The surface the binder covers on PTS sugar transporter subunit IIA, from Pseudomonadota, is a helical face and its neighboring loops and strand, with hydrophobic and charged side chains. The binder is a 63-residue minibinder with two helices. All structures and binding changes here are computational predictions, not observations.

Target sequence: MNLISQILDPVRIRVDVAASARDGLFAAIGELCERDSGLAARKLVDALNQREKLGSTGLGMGIAIPHQRIKGLKEPLGAFLRTASPIPFDAPDGLPVSLFFVMLAPEQANETHLRLLAELAQMFSDKGFRDTLLSAPDSAAIAAAFQNWSLHAASERSSAV

Starting binder: MSEKKKKKLEPLKFAMARILEEEFKEIISKNLSKEEKKKIIKRYVKIMEKFVKKFEKELKKAK

Structure prediction before any mutation:
């Protein structure tokens, strides 16, 4: 079982999110993560905005990974949102973003935080995985994609092209 | 075909490496013990070695 799937509860996966801009997307993230974080949605949104001010968390190819350490958060918390339409997010390739993996971490999760980000980076380097997330019909299909992803299978797909 | 794959992968890999480096710099700037810093540096180097190996492989294919 990969590290990302351990922090991504399917109840925190949404498709067809109606956000049209970063503010609306971050508001949706705050609402989605409030209960399980035990922290007010506004605190989560403020932390994500603080991180984004340091530089976009967009990766390009319609993908972003909003992430931040949150004071008072006790365990790492993942969420995934696919917006109904791609939205502006200042990604380095100039393209709008529709796929968002949110990663909230305790302040003390230094090594674990790096490991989670590294695994996420490997997942999103995998074209087959990106295509699966884009075409998934619902949140259950997205949950399955994260749960079933493995580095070995990704390596074989990359070599086959 | 090969150029389209290369074009899409390189910007994403660069952005991922940048984010990992930014996060590493933030972590290492904290008041950590020597043992904690050693652990974090070792982890970061291992992660970036994987990225470098994968990037070199793609460059060889492009030649």
């Amino acid at each position: 079982m990969n590290l990302i799937s351990q922090i991504l509860d399917p109840v925190r996966i949404r498709v067809d999110v109606a956000a049209s801009a970063r503010d609306g997307l971050f508001a949706a993230i705050g609402e989605l993560c409030e209960r399980d974080s035990g922290l007010a949605a506004r605190k989560l949104v403020d932390a994500l905005n603080q991180r984004e001010k340091l530089g976009s968390t967009g990766l390009g190819m319609g993908i972003a990974i909003p992430h931040q350490r949150i004071k008072g958060l006790k365990e790492p918390l993942g969420a995934f949102l696919r917006t109904a339409s791609p939205i502006p997010f200042d990604a380095p390739d100039g393209l709008p973003v529709s796929l968002f993996f949110v990663m909230l971490a305790p302040e003390q999760a230094n090594e674990t935080h790096l490991r989670l980000l590294a695994e996420l980076a490997q997942m999103f380097s995998d074209k087959g995985f990106r295509d699966t997330l884009l075409s998934a019909p619902d949140s259950a299909a997205i949950a399955a994609a994260f749960q079933n992803w493995s580095l070995h299978a990704a390596s074989e797909r990359s070599s086959a092209v | 075909m090969s150029e389209k794959k290369k074009k899409k992968l390189e910007p994403l890999k660069f952005a991922m490496a940048r984010i990992l480096e930014e996060e590493f710099k933030e972590i290492i700037s904290k008041n950590l013990s020597k043992e904690e810093k050693k652990k974090i540096i070792k982890r970061y180097v291992k992660i970036m070695e994987k990225f470098v190996k994968k990037f070199e492989k793609e460059l060889k294919k492009a030649k």

Every mutation is in the binder, and each candidate is built from and compared with the best design so far, initially the starting binder.

## Candidate 1

Is the variant with Ile27 to Tyr and Lys39 to Arg a stronger binder?

Prediction: No, it is much weaker. Ile27, on the first helix, originally rests against target Arg69, Asn110 and Leu114, and Lys39, on the second, against target Glu111. Tyrosine may crowd the site, but the variant cannot be placed reliably.

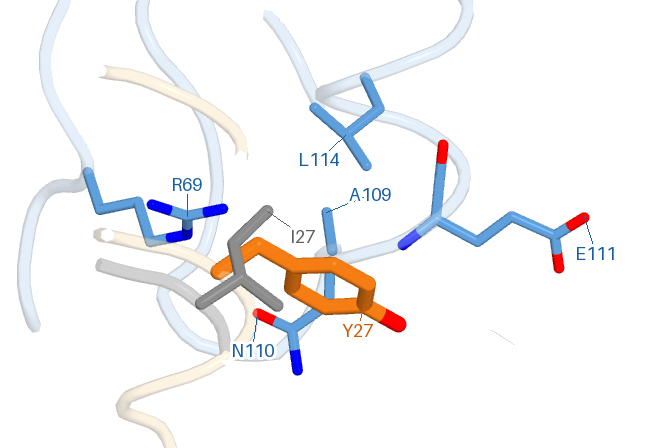
Ile27 to Tyr, overlaid on the earlier pose near target Arg69, Asn110 and Leu114, with the old side chain gray, the new one orange and target residues blue. Each close-up shows one of several predicted models, with close polar atoms joined by dashes; the text goes by what most predictions agree on, which may be fewer bonds.

## Candidate 2

Do Lys30 to Glu and Leu32 to Asp improve or worsen binding?

Prediction: They worsen it. In the binder's loop, Glu30 gains a salt bridge to target Arg69 but gives up lysine's hydrogen bonds to target Asn110 and the Glu107 backbone. Asp32 loses leucine's faint contact with Asn110.

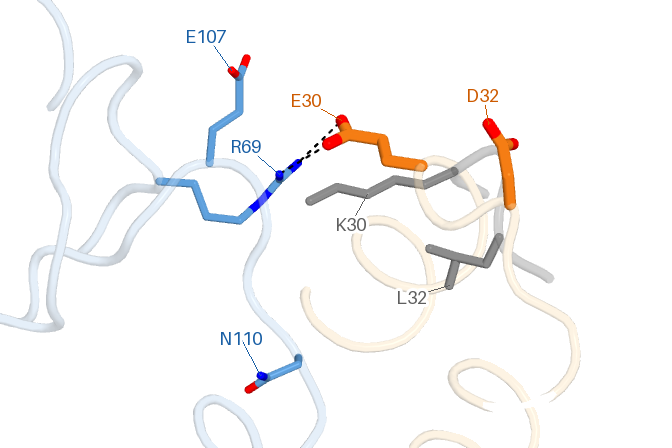
Lys30 to Glu and Leu32 to Asp, with target Arg69, Glu107 and Asn110.

## Candidate 3

Is it correct that Glu22 to Pro with Phe24 to Ile outperforms the best design so far?

Prediction: Incorrect; it underperforms badly. No dependable pose emerges. Proline cannot make Glu22's salt bridge to target Arg51 and may distort the first helix, while isoleucine replaces a ring lying against target Leu114.

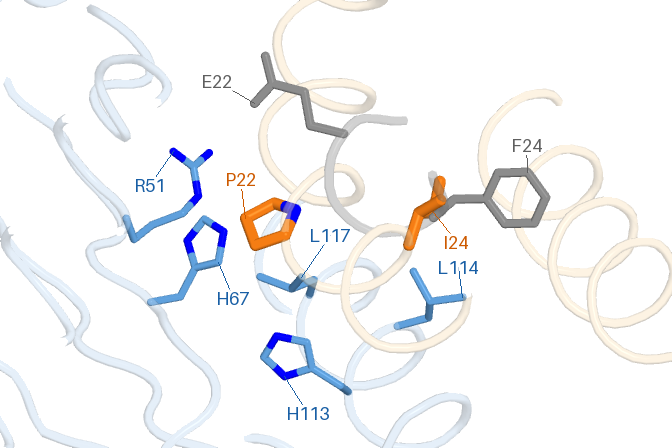
Glu22 to Pro and Phe24 to Ile, overlaid on the earlier pose near target Arg51 and Leu114.

## Candidate 4

Do Glu23 to Tyr and Arg43 to Ala make a stronger binder?

Prediction: No, a far weaker one. Glu23 normally pairs with target Arg69 and hydrogen-bonds to target His113, while Arg43 pairs with target Glu111. Removing a salt bridge from each helix may explain why the variant's placement is uncertain.

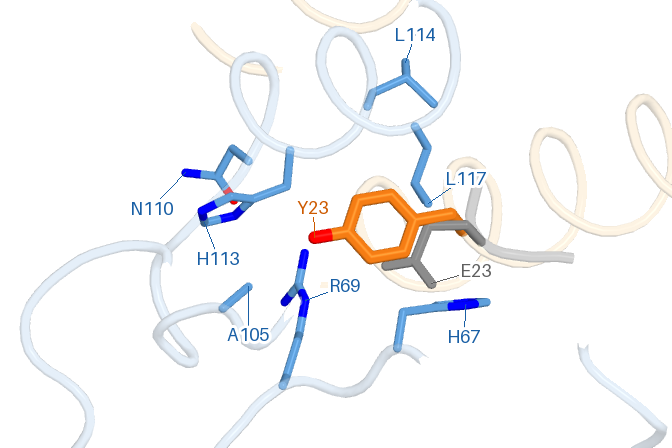
Glu23 to Tyr, with target Arg69, His113 and Leu117.

## Candidate 5

Do Leu9 to Phe and Glu26 to Gln help or hurt binding?

Prediction: Neither; they look neutral. Leu9 has no lasting target contact, and Phe9 only grazes target Asp93. Gln26, like the glutamate, brushes target Arg69, adding only faint contacts nearby. The pair is not kept.

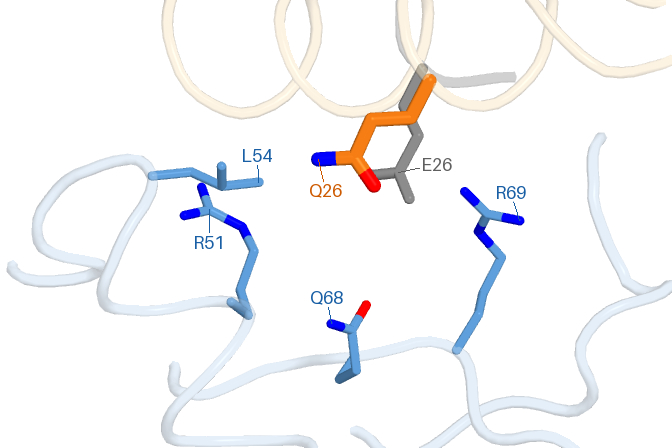
Glu26 to Gln, with target Arg51, Leu54, Gln68 and Arg69.

## Candidate 6

Does Lys30 to Met with Ile40 to Leu outperform the best design so far?

Prediction: No, it underperforms. Leu40 keeps isoleucine's contacts with target Asn110 and Glu111, but Met30 cannot supply lysine's hydrogen bonds. Binder Glu23 also loses its salt bridge to target Arg69.

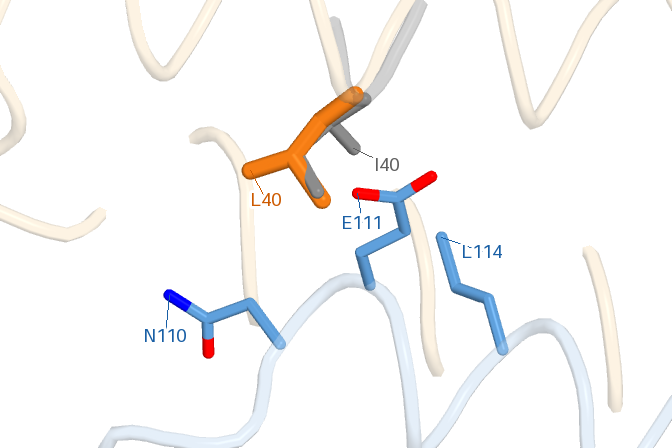
Ile40 to Leu, with target Asn110, Glu111 and Leu114.

## Candidate 7

Is the variant with Pro11 to Ile and Ala15 to Gly a stronger binder?

Prediction: Yes, stronger. Pro11 only skims target Leu59, whereas Ile11 settles against target loop residues Pro92 and Asp93. Gly15 has less contact with Leu59 than alanine, but binder Ile19 now reaches it, and binder Lys54 meets target Gln122 and Ser125. Glycine may let the helix reseat, though neither mutation is tested alone. Both are carried forward.

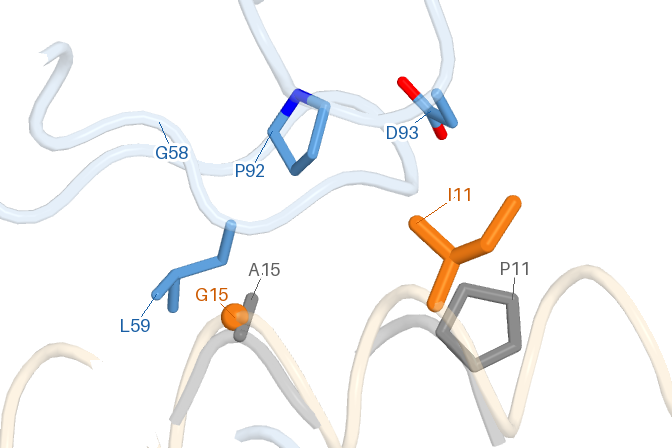
Pro11 to Ile and Ala15 to Gly, with target Leu59, Pro92 and Asp93.

## Candidate 8

Do Ile11 to Ala and Met16 to Leu improve or worsen binding?

Prediction: Neither; binding looks similar. Leu16 keeps methionine's contacts with target Leu59, Ala121 and Phe124. Ala11 largely loses touch with target Pro92 and Asp93, suggesting those contacts are dispensable. Ile11 and Met16 stay.

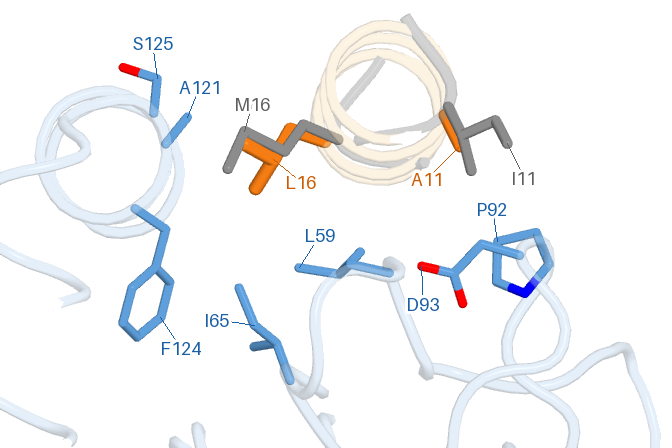
Met16 to Leu and Ile11 to Ala, with target Leu59, Pro92, Asp93 and Phe124.

## Candidate 9

Is it correct that Arg18 to Val with Leu20 to Tyr beats the best design so far?

Prediction: Incorrect; it falls far behind. The model finds no reliable placement. Valine cannot make Arg18's hydrogen bonds to the backbone of target Ser56 and Gly58, and tyrosine may be too large for Leu20's place against target Leu117 and Ala118.

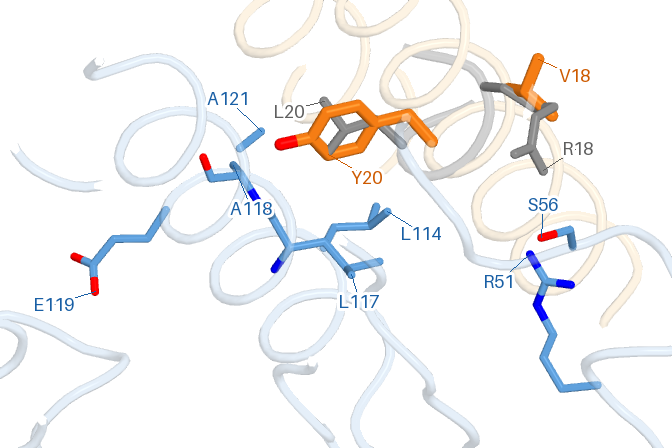
Leu20 to Tyr and Arg18 to Val, with target Ser56, Leu117 and Ala118.

## Candidate 10

Do Ile27 to Asp and Lys50 to Tyr give a stronger binder?

Prediction: No, a much weaker one. Ile27 lies against target Asn110, and Lys50 grazes target Gln122. Burying aspartate's charge near target Glu111 could be costly, but the variant's pose is too uncertain to say.

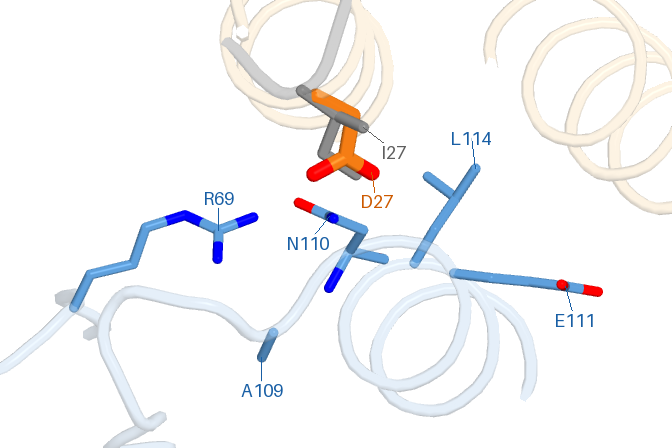
Ile27 to Asp, overlaid on the earlier pose near target Arg69, Asn110 and Glu111.

## Candidate 11

Do Lys50 to Ala and Phe51 to Arg strengthen or weaken binding?

Prediction: They weaken it. Ala50 loses a faint contact with target Gln122. Binder Phe51 covers target Ala121, which arginine hardly reaches; a charged side chain probably suits this nonpolar spot poorly.

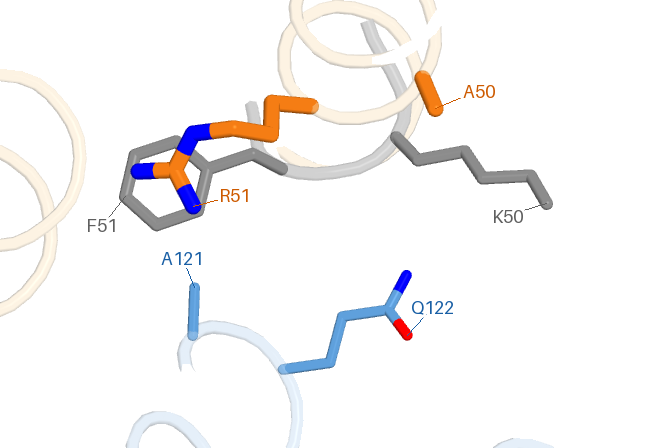
Phe51 to Arg and Lys50 to Ala, with target Ala121 and Gln122.

## Candidate 12

Does Gly15 to Ile with Lys54 to Tyr outperform the best design so far?

Prediction: No, it underperforms by a wide margin. No trustworthy pose emerges. Isoleucine may not fit where Gly15 passes target Leu59, and tyrosine replaces a flexible lysine lying along target Gln122, Ser125 and Asp126.

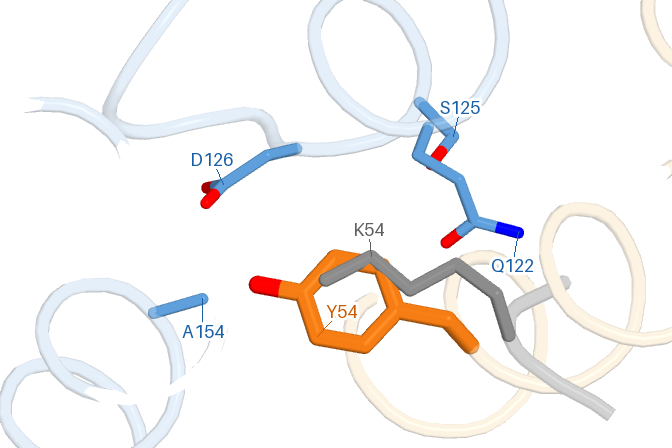
Lys54 to Tyr, overlaid on the earlier pose near target Gln122, Ser125 and Asp126.

## Candidate 13

Is the variant with Ile27 to Trp and Arg43 to Tyr a stronger binder?

Prediction: No, it is far weaker. Trp27 extends beyond target Asn110 to Glu111 and Leu114, while Tyr43 meets target Leu114 and Arg115 but loses arginine's salt bridge to Glu111. The added bulk apparently fails to compensate.

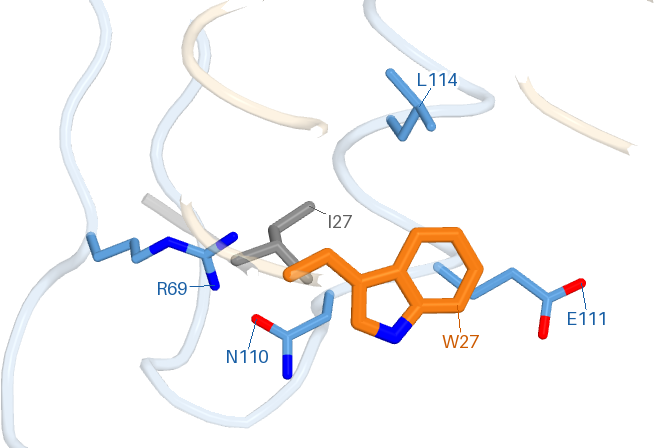
Ile27 to Trp, with target Asn110, Glu111 and Leu114.

## Candidate 14

Do Arg43 to Tyr and Lys54 to Ile improve or worsen binding?

Prediction: They worsen it. Tyr43 hydrogen-bonds to target Arg115, but again the bridge to target Glu111 is gone. Ile54 keeps only target Gln122 among lysine's partners. The milder setback hints that Trp27 adds to the previous candidate's loss.

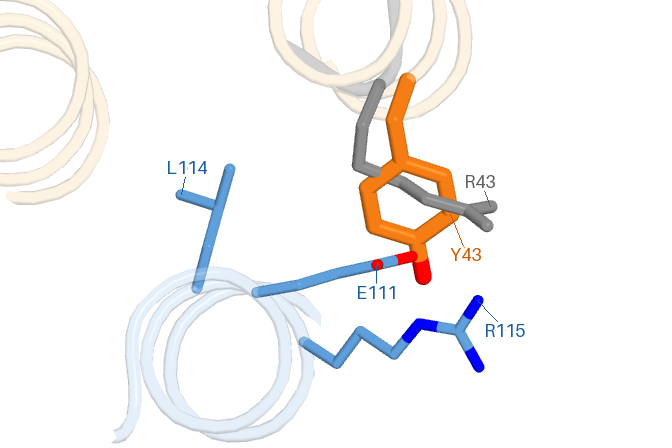
Arg43 to Tyr, with target Glu111, Leu114 and Arg115.

## Candidate 15

Is it correct that Met16 to Phe with Ile27 to Thr outperforms the best design so far?

Prediction: Correct; it outperforms it. Phe16 retains target Leu59, Ala121 and Phe124 and adds Ile65 and Leu120, apparently filling the hydrophobic pocket more fully. Thr27 still touches target Asn110, and now hydrogen-bonds to its backbone and to target Arg69. Either mutation could drive the gain, and both are carried forward.

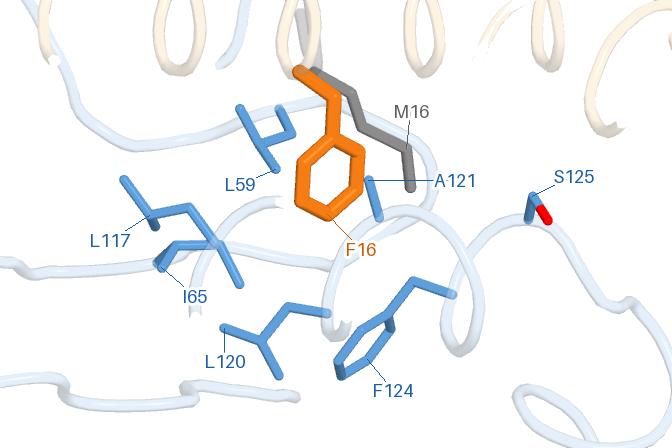
Met16 to Phe, with target Leu59, Ile65, Leu120, Ala121 and Phe124.

## Candidate 16

Do Glu26 to Asp and Ile47 to Met make a stronger binder?

Prediction: No, a weaker one. Asp26 turns a contact with target Arg69 into a salt bridge, and Met47 keeps isoleucine's partners, target Leu114, Arg115 and Ala118. Binder Arg43 leaves Arg115, but the contacts do not clearly explain the decline.

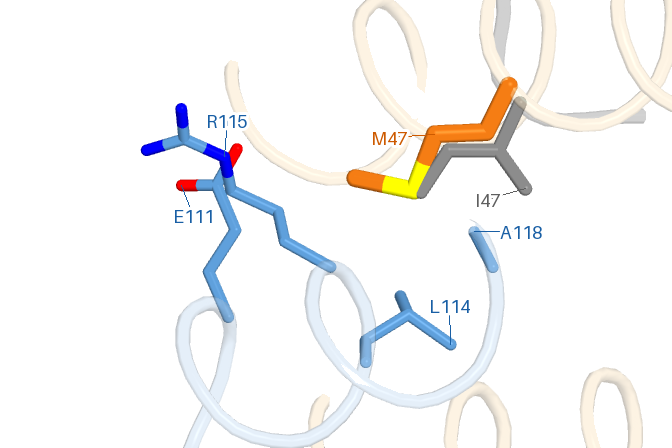
Ile47 to Met, with target Leu114, Arg115 and Ala118.

## Candidate 17

Do Glu23 to Asp and Tyr44 to Phe help or hurt binding?

Prediction: They hurt it greatly. Asp23 keeps the hydrogen bond to target His113 but seems too short to bridge to target Arg69. Both it and Phe44 lose their predecessors' contact with target Leu114.

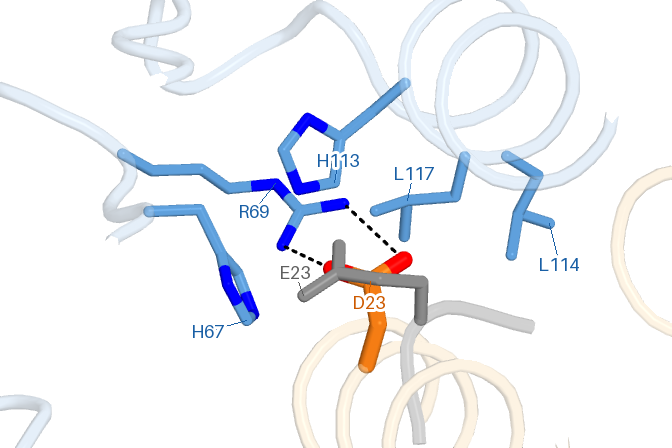
Glu23 to Asp, with target Arg69, His113 and Leu114.

## Candidate 18

Does Thr27 to Tyr with Lys39 to Arg surpass the best design so far?

Prediction: No, it underperforms. Arg39 gains a salt bridge to target Glu111 where lysine has no steady contact. Tyr27 touches target Asn110 and Glu111 but forfeits threonine's hydrogen bonds, which probably matters more.

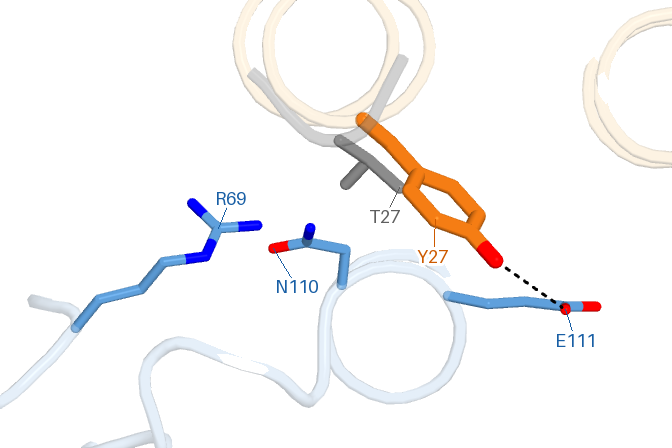
Thr27 to Tyr, with target Arg69, Asn110 and Glu111.

## Candidate 19

Is the variant with Lys39 to Arg and Ile47 to Ser a stronger binder?

Prediction: No, it is much weaker. Arg39 again pairs with target Glu111, but Ser47 loses target Leu114 and Arg115 and only brushes Ala118. Losing isoleucine's hydrophobic cover is the likelier cause.

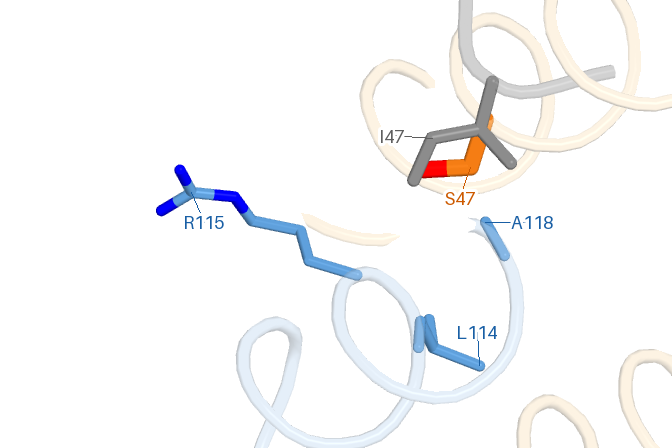
Ile47 to Ser, with target Leu114, Arg115 and Ala118.

## What the target wants

The best design overall is candidate 15, which carries Pro11 to Ile, Ala15 to Gly, Met16 to Phe and Ile27 to Thr. It has a confidently modelled interface and is predicted to bind far better than the start.

Final binder: MSEKKKKKLEILKFGFARILEEEFKETISKNLSKEEKKKIIKRYVKIMEKFVKKFEKELKKAK

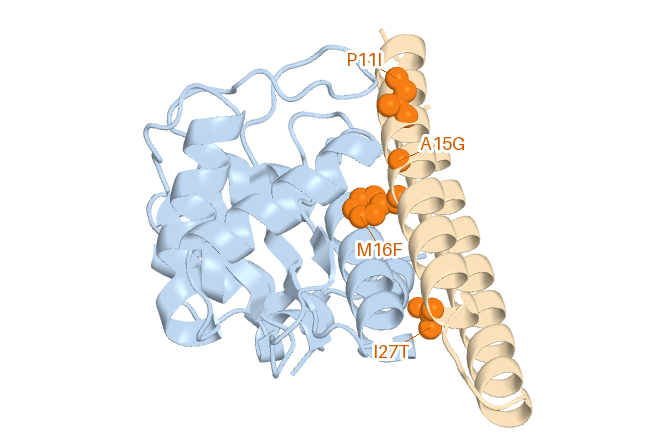
The final complex, with the target pale blue, the binder pale orange and side chains that differ from the start as orange spheres.

Because mutations come in pairs, individual preferences remain inferences. The predictions favor a hydrophobic center: binder Phe16 in the pocket between target Leu59 and Phe124, with binder Leu20, Ile47 and Phe51 along the target helix from Leu114 to Ala121. Binder position 15 appears best kept small, while position 11 seems more forgiving.

Around that center, they favor polar side chains of the right reach: binder Glu22 for target Arg51, Glu23 for target Arg69 and His113, Arg43 for target Glu111, and a small hydrogen-bonding Thr27 beside target Asn110.

They argue against large rings or a negative charge at binder position 27, proline at 22, shortening Glu23, and polar replacements for Ile47 or Phe51. New salt bridges from binder positions 26, 30 or 39 bring no predicted gain in the pairs tried.